Scientist: Which surface of the target does this nanobody cover?

Colleague: A mostly helical face of the Xre/MbcA/ParS-like toxin-binding domain-containing antitoxin from Dactylosporangium, where charged and nonpolar side chains mix. All structures and outcomes here are computed predictions, not measurements.

Scientist: The target is: MTVGVLSTSGIDRCVALLGEELTAYIAGAASVGEFHRWRTDRVRWSQFAVRIQGAVEVADTFARANRLGAAAGWLREVGAAGVAGRSPARLLREATGDTFKRVLDSAERFTRR

The starting nanobody, numbered sequentially, is: QVQLVESGGGLVQAGDSLRLSCAASGLTSSIDSMGWFRQAPGREREFVASIFLRSGITYGTDSVKGRFAISRDNAKNTMYLQMNSLKPEDTAVYYCAATNKFTIDTDYDYWGQGTQVTVSS

Backbone model:
Amino acid sequence: MTVGVLSTSGIDRCVALLGEELTAYIAGAASVGEFHRWRTDRVRWSQFAVRIQGAVEVADTFARANRLGAAAGWLREVGAAGVAGRSPARLLREATGDTFKRVLDSAERFTRR
Amino acid sequence: QVQLVESGGGLVQAGDSLRLSCAASGLTSSIDSMGWFRQAPGREREFVASIFLRSGITYGTDSVKGRFAISRDNAKNTMYLQMNSLKPEDTAVYYCAATNKFTIDTDYDYWGQGTQVTVSS
Repeated sequence: MTVGVLSTSGIDRCVALLGEELTAYIAGAASVGEFHRWRTDRVRWSQFAVRIQGAVEVADTFARANRLGAAAGWLREVGAAGVAGRSPARLLREATGDTFKRVLDSAERFTRR
Repeated sequence: QVQLVESGGGLVQAGDSLRLSCAASGLTSSIDSMGWFRQAPGREREFVASIFLRSGITYGTDSVKGRFAISRDNAKNTMYLQMNSLKPEDTAVYYCAATNKFTIDTDYDYWGQGTQVTVSS
């Protein structure tokens, strides 16, 4: 089964909410330039679409709590999702399925405070 | 417990539109995504489209891009698949699915019984 879909609105939303550098990092790119090249590569899209979706869900969690301005900082803060030595952004970049839910749950807990 | 019931299938002609509905009951806050899959005779079941329930962001397979649109009415716990410009190749049993895993097109845990869509040439 192939996810051959480019969610341009999801990428654009992520860039608008978190900026290009953080979006590119979470997607797994080595640079913003590499990320821009990936945006046109339909085959590669499936590899990072889930990571970008995770980032959007975090940002939306912060937005729903009227705390969107804190989202990028939280994503960069080592240990913020309860894993020593890892920022939430790094966890999303390296994520498997269970890791996404853990990061999202941490964002919800943080924003409820 | 999660229960999913599809409706809206039928026999249509190529070029027609059809809207499928998936009535969901027992959804918990742990359900992250819902989606549509289809299975034509002699083929493996394939992903069609999905929606993340928190954000409303959608994904769809290339063969239906621009023709099908997934949506959801949160108040009714109902997911829809709007199918436009139907082709004979779209003939299949369409299944509604849901998952508590963070995924786009795999690892769906809850399945409906399916609704038949037949597109004649």

What do the binder substitutions D32F and R54K do?

Colleague: Asp32 in CDR1 forms a salt bridge with target Lys101. Arg54 in CDR2 pairs with target Glu108, near the like-charged Arg64. Predicted affinity increases, so both substitutions stay. Phe32 rests against Lys101, and Lys54 keeps the Glu108 bridge. The pose shifts, costing Ser30 its hydrogen bond to target Lys101. The ring may suit lysine's hydrocarbon stem, but neither substitution is tested alone.

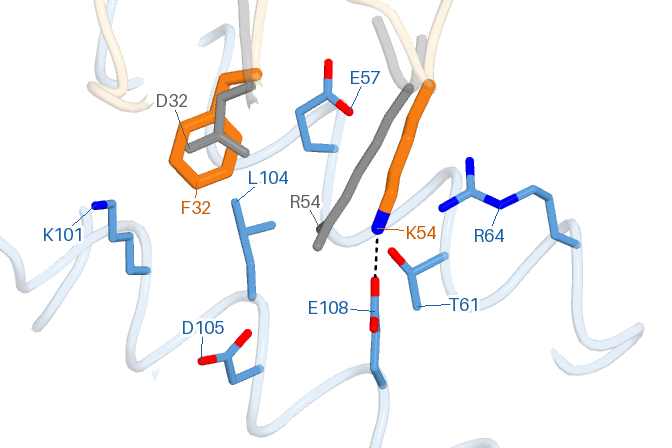
D32F and R54K near target Arg64, Lys101 and Glu108, with old side chains gray, new ones orange and target residues blue. Only one of the repeated predictions is pictured each time, with dashes for its possible hydrogen bonds; only those that persist from model to model count as bonds in the text.

Scientist: What about S55R with D105N?

Colleague: Ser55 hydrogen-bonds to target Gln53 and Glu57, and through its backbone to Arg13. Asp105 in CDR3 grazes the target's N-terminus. Predicted affinity decreases sharply, and no reliable pose emerges. Arginine may be too long for serine's polar niche.

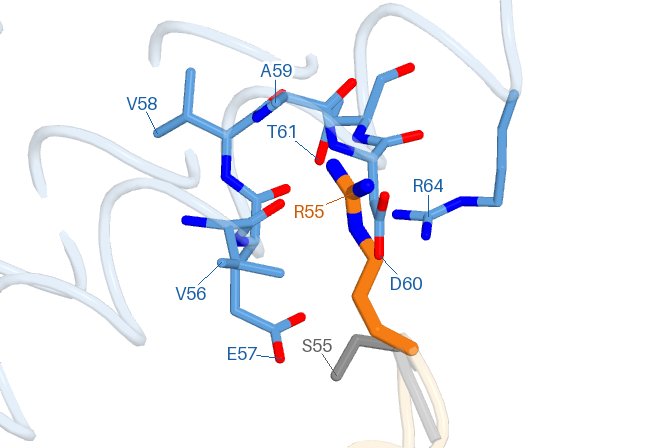
S55R, overlaid on the earlier pose, near target Glu57, Asp60 and Arg64.

Scientist: And D105N with I104L?

Colleague: Ile104 in CDR3 lies against target Ala49 and Val50. There is a large decrease in predicted affinity. Leu104 only brushes target Ser46 and Val50, and Asn105 has no steady partner. The binder shifts, gaining some aromatic packing but losing the Lys54 salt bridge and Ser55's bond to target Glu57. Leucine's different branching may fit this patch poorly.

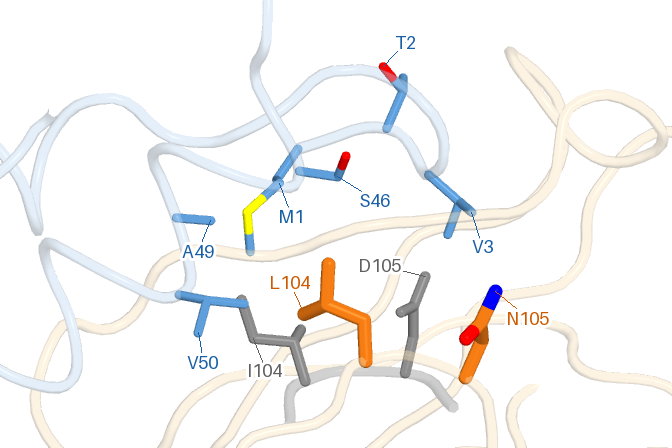
I104L and D105N near target Val3, Ser46, Ala49 and Val50.

Scientist: How do G56A and N100S fare?

Colleague: Gly56 has no steady target contact, while Asn100's backbone hydrogen-bonds to target Lys101. Predicted affinity increases, and both join the best design so far. Neither new residue touches the target consistently, so contacts don't explain the gain.

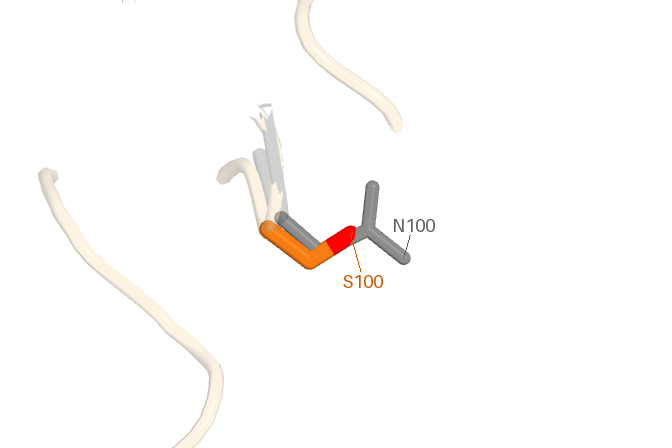
N100S, with no target residue close enough to be drawn.

Scientist: Suppose we pair I57V with I104L.

Colleague: Ile57 in CDR2 meets target Gly10, Arg13 and Gln53, and Ile104 still covers Ala49 and Val50. Predicted affinity decreases steeply, leaving the pose uncertain. Leu104 is a suspect again, though valine's shorter reach could contribute.

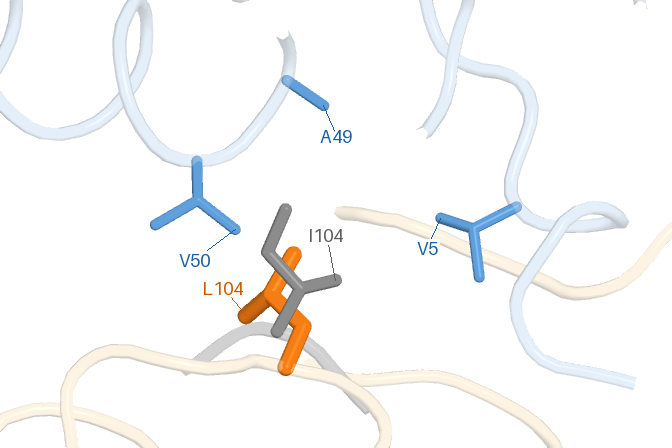
I104L, overlaid on the earlier pose, near target Val5, Ala49 and Val50.

Scientist: What happens with F32L and F102S?

Colleague: Phe32 now leans on target Lys101 and Leu104. Phe102 in CDR3 nestles among target Val50, Gln53, Gly54, Glu57, Phe100 and Leu104. The pair brings a large decrease in predicted affinity, with no dependable pose. Serine would probably leave that largely nonpolar pocket empty.

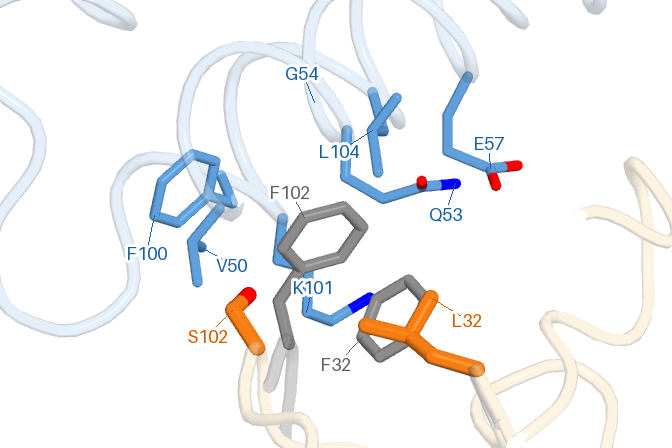
F102S and F32L, overlaid on the earlier pose, near target Val50, Phe100, Lys101 and Leu104.

Scientist: And F32I with F52H?

Colleague: Phe32 has those same partners, and Phe52 in CDR2 rests on target Gln53. Predicted affinity decreases greatly, and the binder finds no clear placement. Isoleucine lacks a flat face and histidine is smaller and more polar, so either could weaken packing.

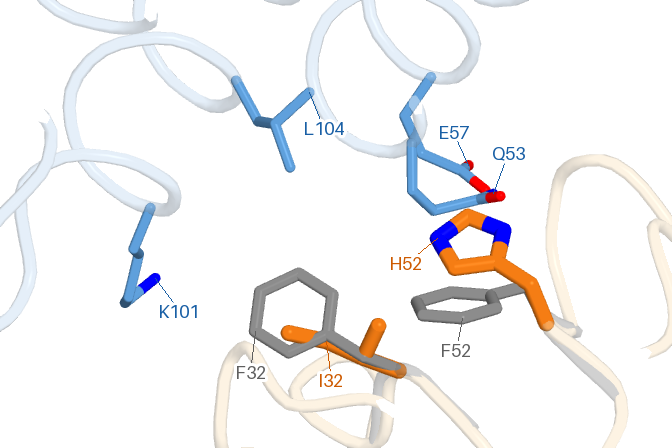
F52H and F32I, overlaid on the earlier pose, near target Gln53, Glu57, Lys101 and Leu104.

Scientist: What does Y59R with F102V give?

Colleague: Tyr59 both lies against target Gln53 and hydrogen-bonds to it, while Phe102 fills its pocket. Modelled affinity decreases sharply, without a trustworthy pose. Valine probably cannot reach across the pocket, and arginine may not reproduce tyrosine's double role.

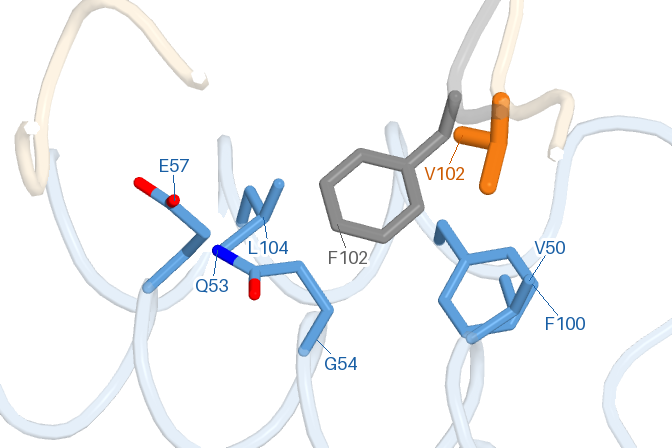
F102V, overlaid on the earlier pose, near target Val50, Gly54, Phe100 and Leu104.

Scientist: How about S55W and D105S?

Colleague: Ser55 keeps its hydrogen bonds to target Arg13, Gln53 and Glu57, while Asp105 now has no steady contact. Predicted affinity decreases heavily, and the pose is unresolved. Tryptophan likely crowds the site, besides removing serine's hydroxyl.

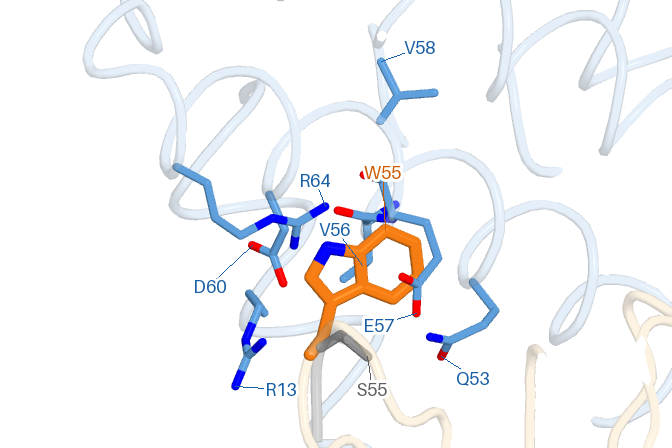
S55W, overlaid on the earlier pose, near target Arg13, Gln53, Glu57 and Asp60.

Scientist: Then F52L with S55M?

Colleague: Both original residues engage target Gln53, Phe52 by packing and Ser55 by hydrogen bonding. A large decrease in predicted affinity follows, with no convincing pose. Methionine is flexible but probably cannot replace the hydroxyl's bonds, and leucine gives up the ring.

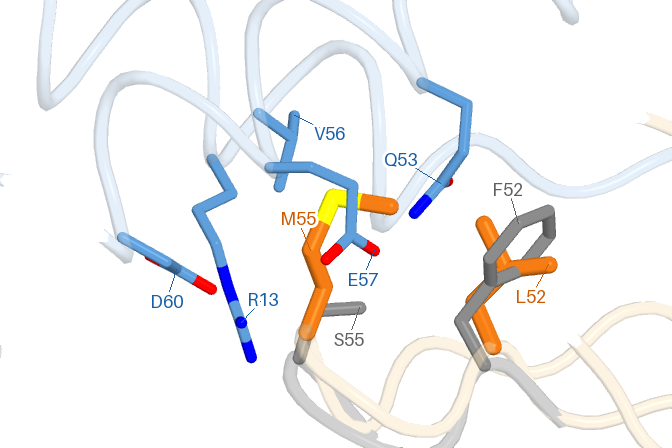
S55M and F52L, overlaid on the earlier pose, near target Arg13, Gln53 and Glu57.

Scientist: What of F32W and F102T?

Colleague: The two phenylalanines share target Leu104, with Phe32 also on Lys101 and Phe102 in the pocket. Predicted affinity decreases steeply, and no credible pose remains. Threonine is probably too small and polar for the pocket, so this says little about tryptophan at 32.

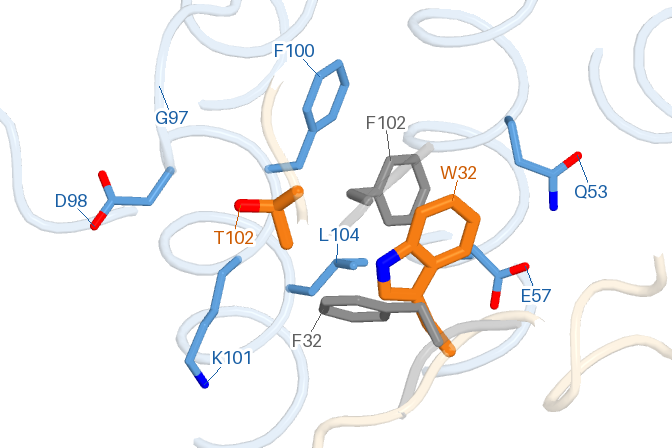
F102T and F32W, overlaid on the earlier pose, near target Phe100, Lys101 and Leu104.

Scientist: And Y59E with F102Y?

Colleague: Tyr59 holds target Gln53, and Phe102 reaches between target Val50 and Phe100. Expected affinity decreases greatly, with the placement in doubt. The pocket may lack room for an extra hydroxyl, but losing Tyr59's ring could equally be responsible.

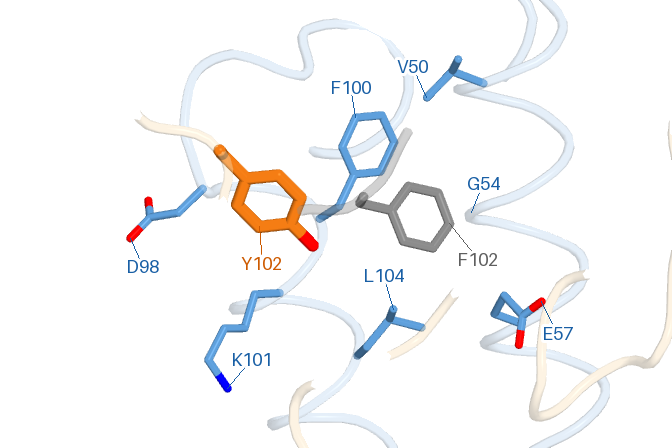
F102Y, overlaid on the earlier pose, near target Val50, Glu57, Phe100 and Leu104.

Scientist: What comes of F52I with D105N?

Colleague: Phe52 covers target Gln53, and Asp105 has no regular partner. Again predicted affinity decreases sharply, without a reliable pose. A branched side chain may cover glutamine less well than a ring, though Asp105 could matter indirectly, perhaps by shaping CDR3.

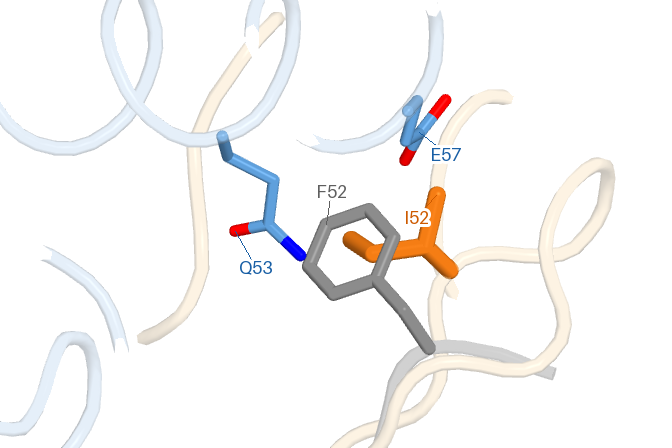
F52I near target Gln53 and Glu57.

Scientist: How does F52Y with F102V compare?

Colleague: Both original rings touch target Gln53, Phe102 from within its pocket. The decrease in predicted affinity is large, and the pose is undetermined. An underfilled pocket could account for that, leaving tyrosine at 52 an open question.

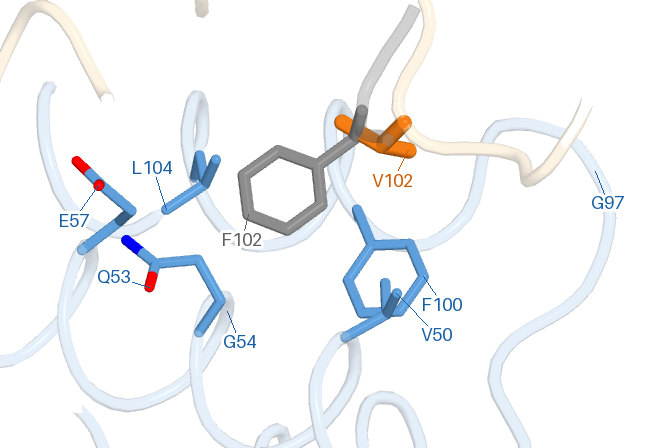
F102V, overlaid on the earlier pose, near target Val50, Gln53, Phe100 and Leu104.

Scientist: And F52H with D105F?

Colleague: Phe52 sits against target Gln53, with Asp105 making no lasting contact. Predicted affinity decreases heavily, and no clear pose appears. Histidine may again pack poorly, or the bulky Phe105 may disturb CDR3.

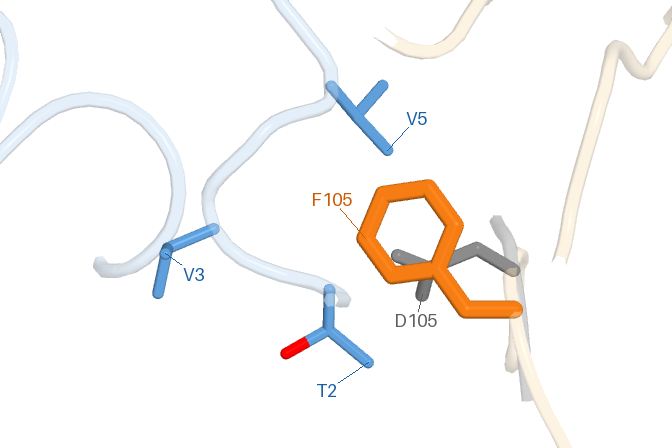
D105F, overlaid on the earlier pose, near target Thr2, Val3 and Val5.

Scientist: What do I57T and K101R do?

Colleague: Ile57 contacts target Gly10, Arg13 and Gln53, while the binder's own Lys101 has no steady partner. Predicted affinity increases, and both are kept. Thr57 still lies against target Gln53 and now hydrogen-bonds to it and to Arg13. Ser55 gains contact with target Asp60. Threonine plausibly suits these polar neighbors by adding a hydroxyl to a branched side chain. Arg101 makes no steady contact, but an indirect contribution remains possible.

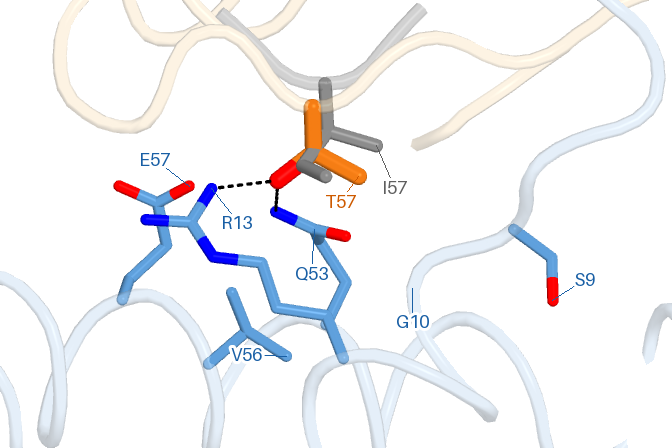
I57T near target Gly10, Arg13, Gln53 and Glu57.

Scientist: Which design is best overall?

Colleague: That one, carrying D32F, R54K, G56A, I57T, N100S and K101R. Its predicted affinity is far above the start's, and its interface is confidently modelled. Its sequence is: QVQLVESGGGLVQAGDSLRLSCAASGLTSSIFSMGWFRQAPGREREFVASIFLKSATTYGTDSVKGRFAISRDNAKNTMYLQMNSLKPEDTAVYYCAATSRFTIDTDYDYWGQGTQVTVSS

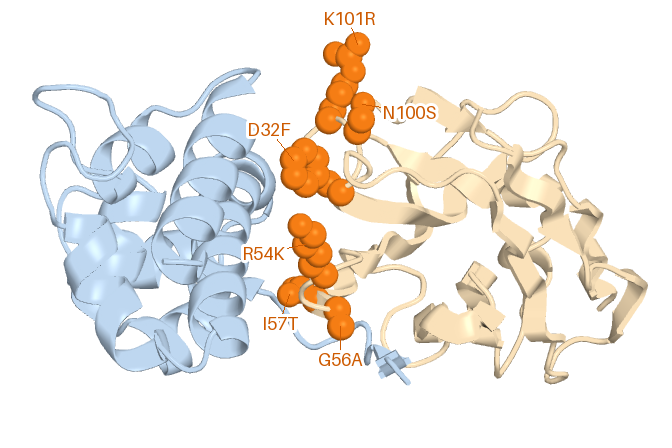
The final complex, with the target pale blue, the binder pale orange and side chains that differ from the start as orange spheres.

Scientist: So what does this target want from a binder?

Colleague: The predictions favor nonpolar packing beside a polar network. Binder Phe102 fills the pocket lined by target Val50, Gly54, Phe100 and Leu104. Binder Ile104 covers target Ala49 and Val50, and Phe32 covers target Lys101 and Leu104.

Around target Arg13, Gln53 and Glu57, they favor small hydroxyl side chains at binder positions 55 and 57, flanked by the rings of Phe52 and Tyr59. Salt bridges join binder Lys54 to target Glu108, and framework Asp62 to target Arg42.

They disfavor small residues at binder position 102, bulk at 55 and leucine at 104, and give no support for replacing Phe32, Phe52, Tyr59 or Asp105. Because every trial pairs two substitutions, each single-position preference remains an inference.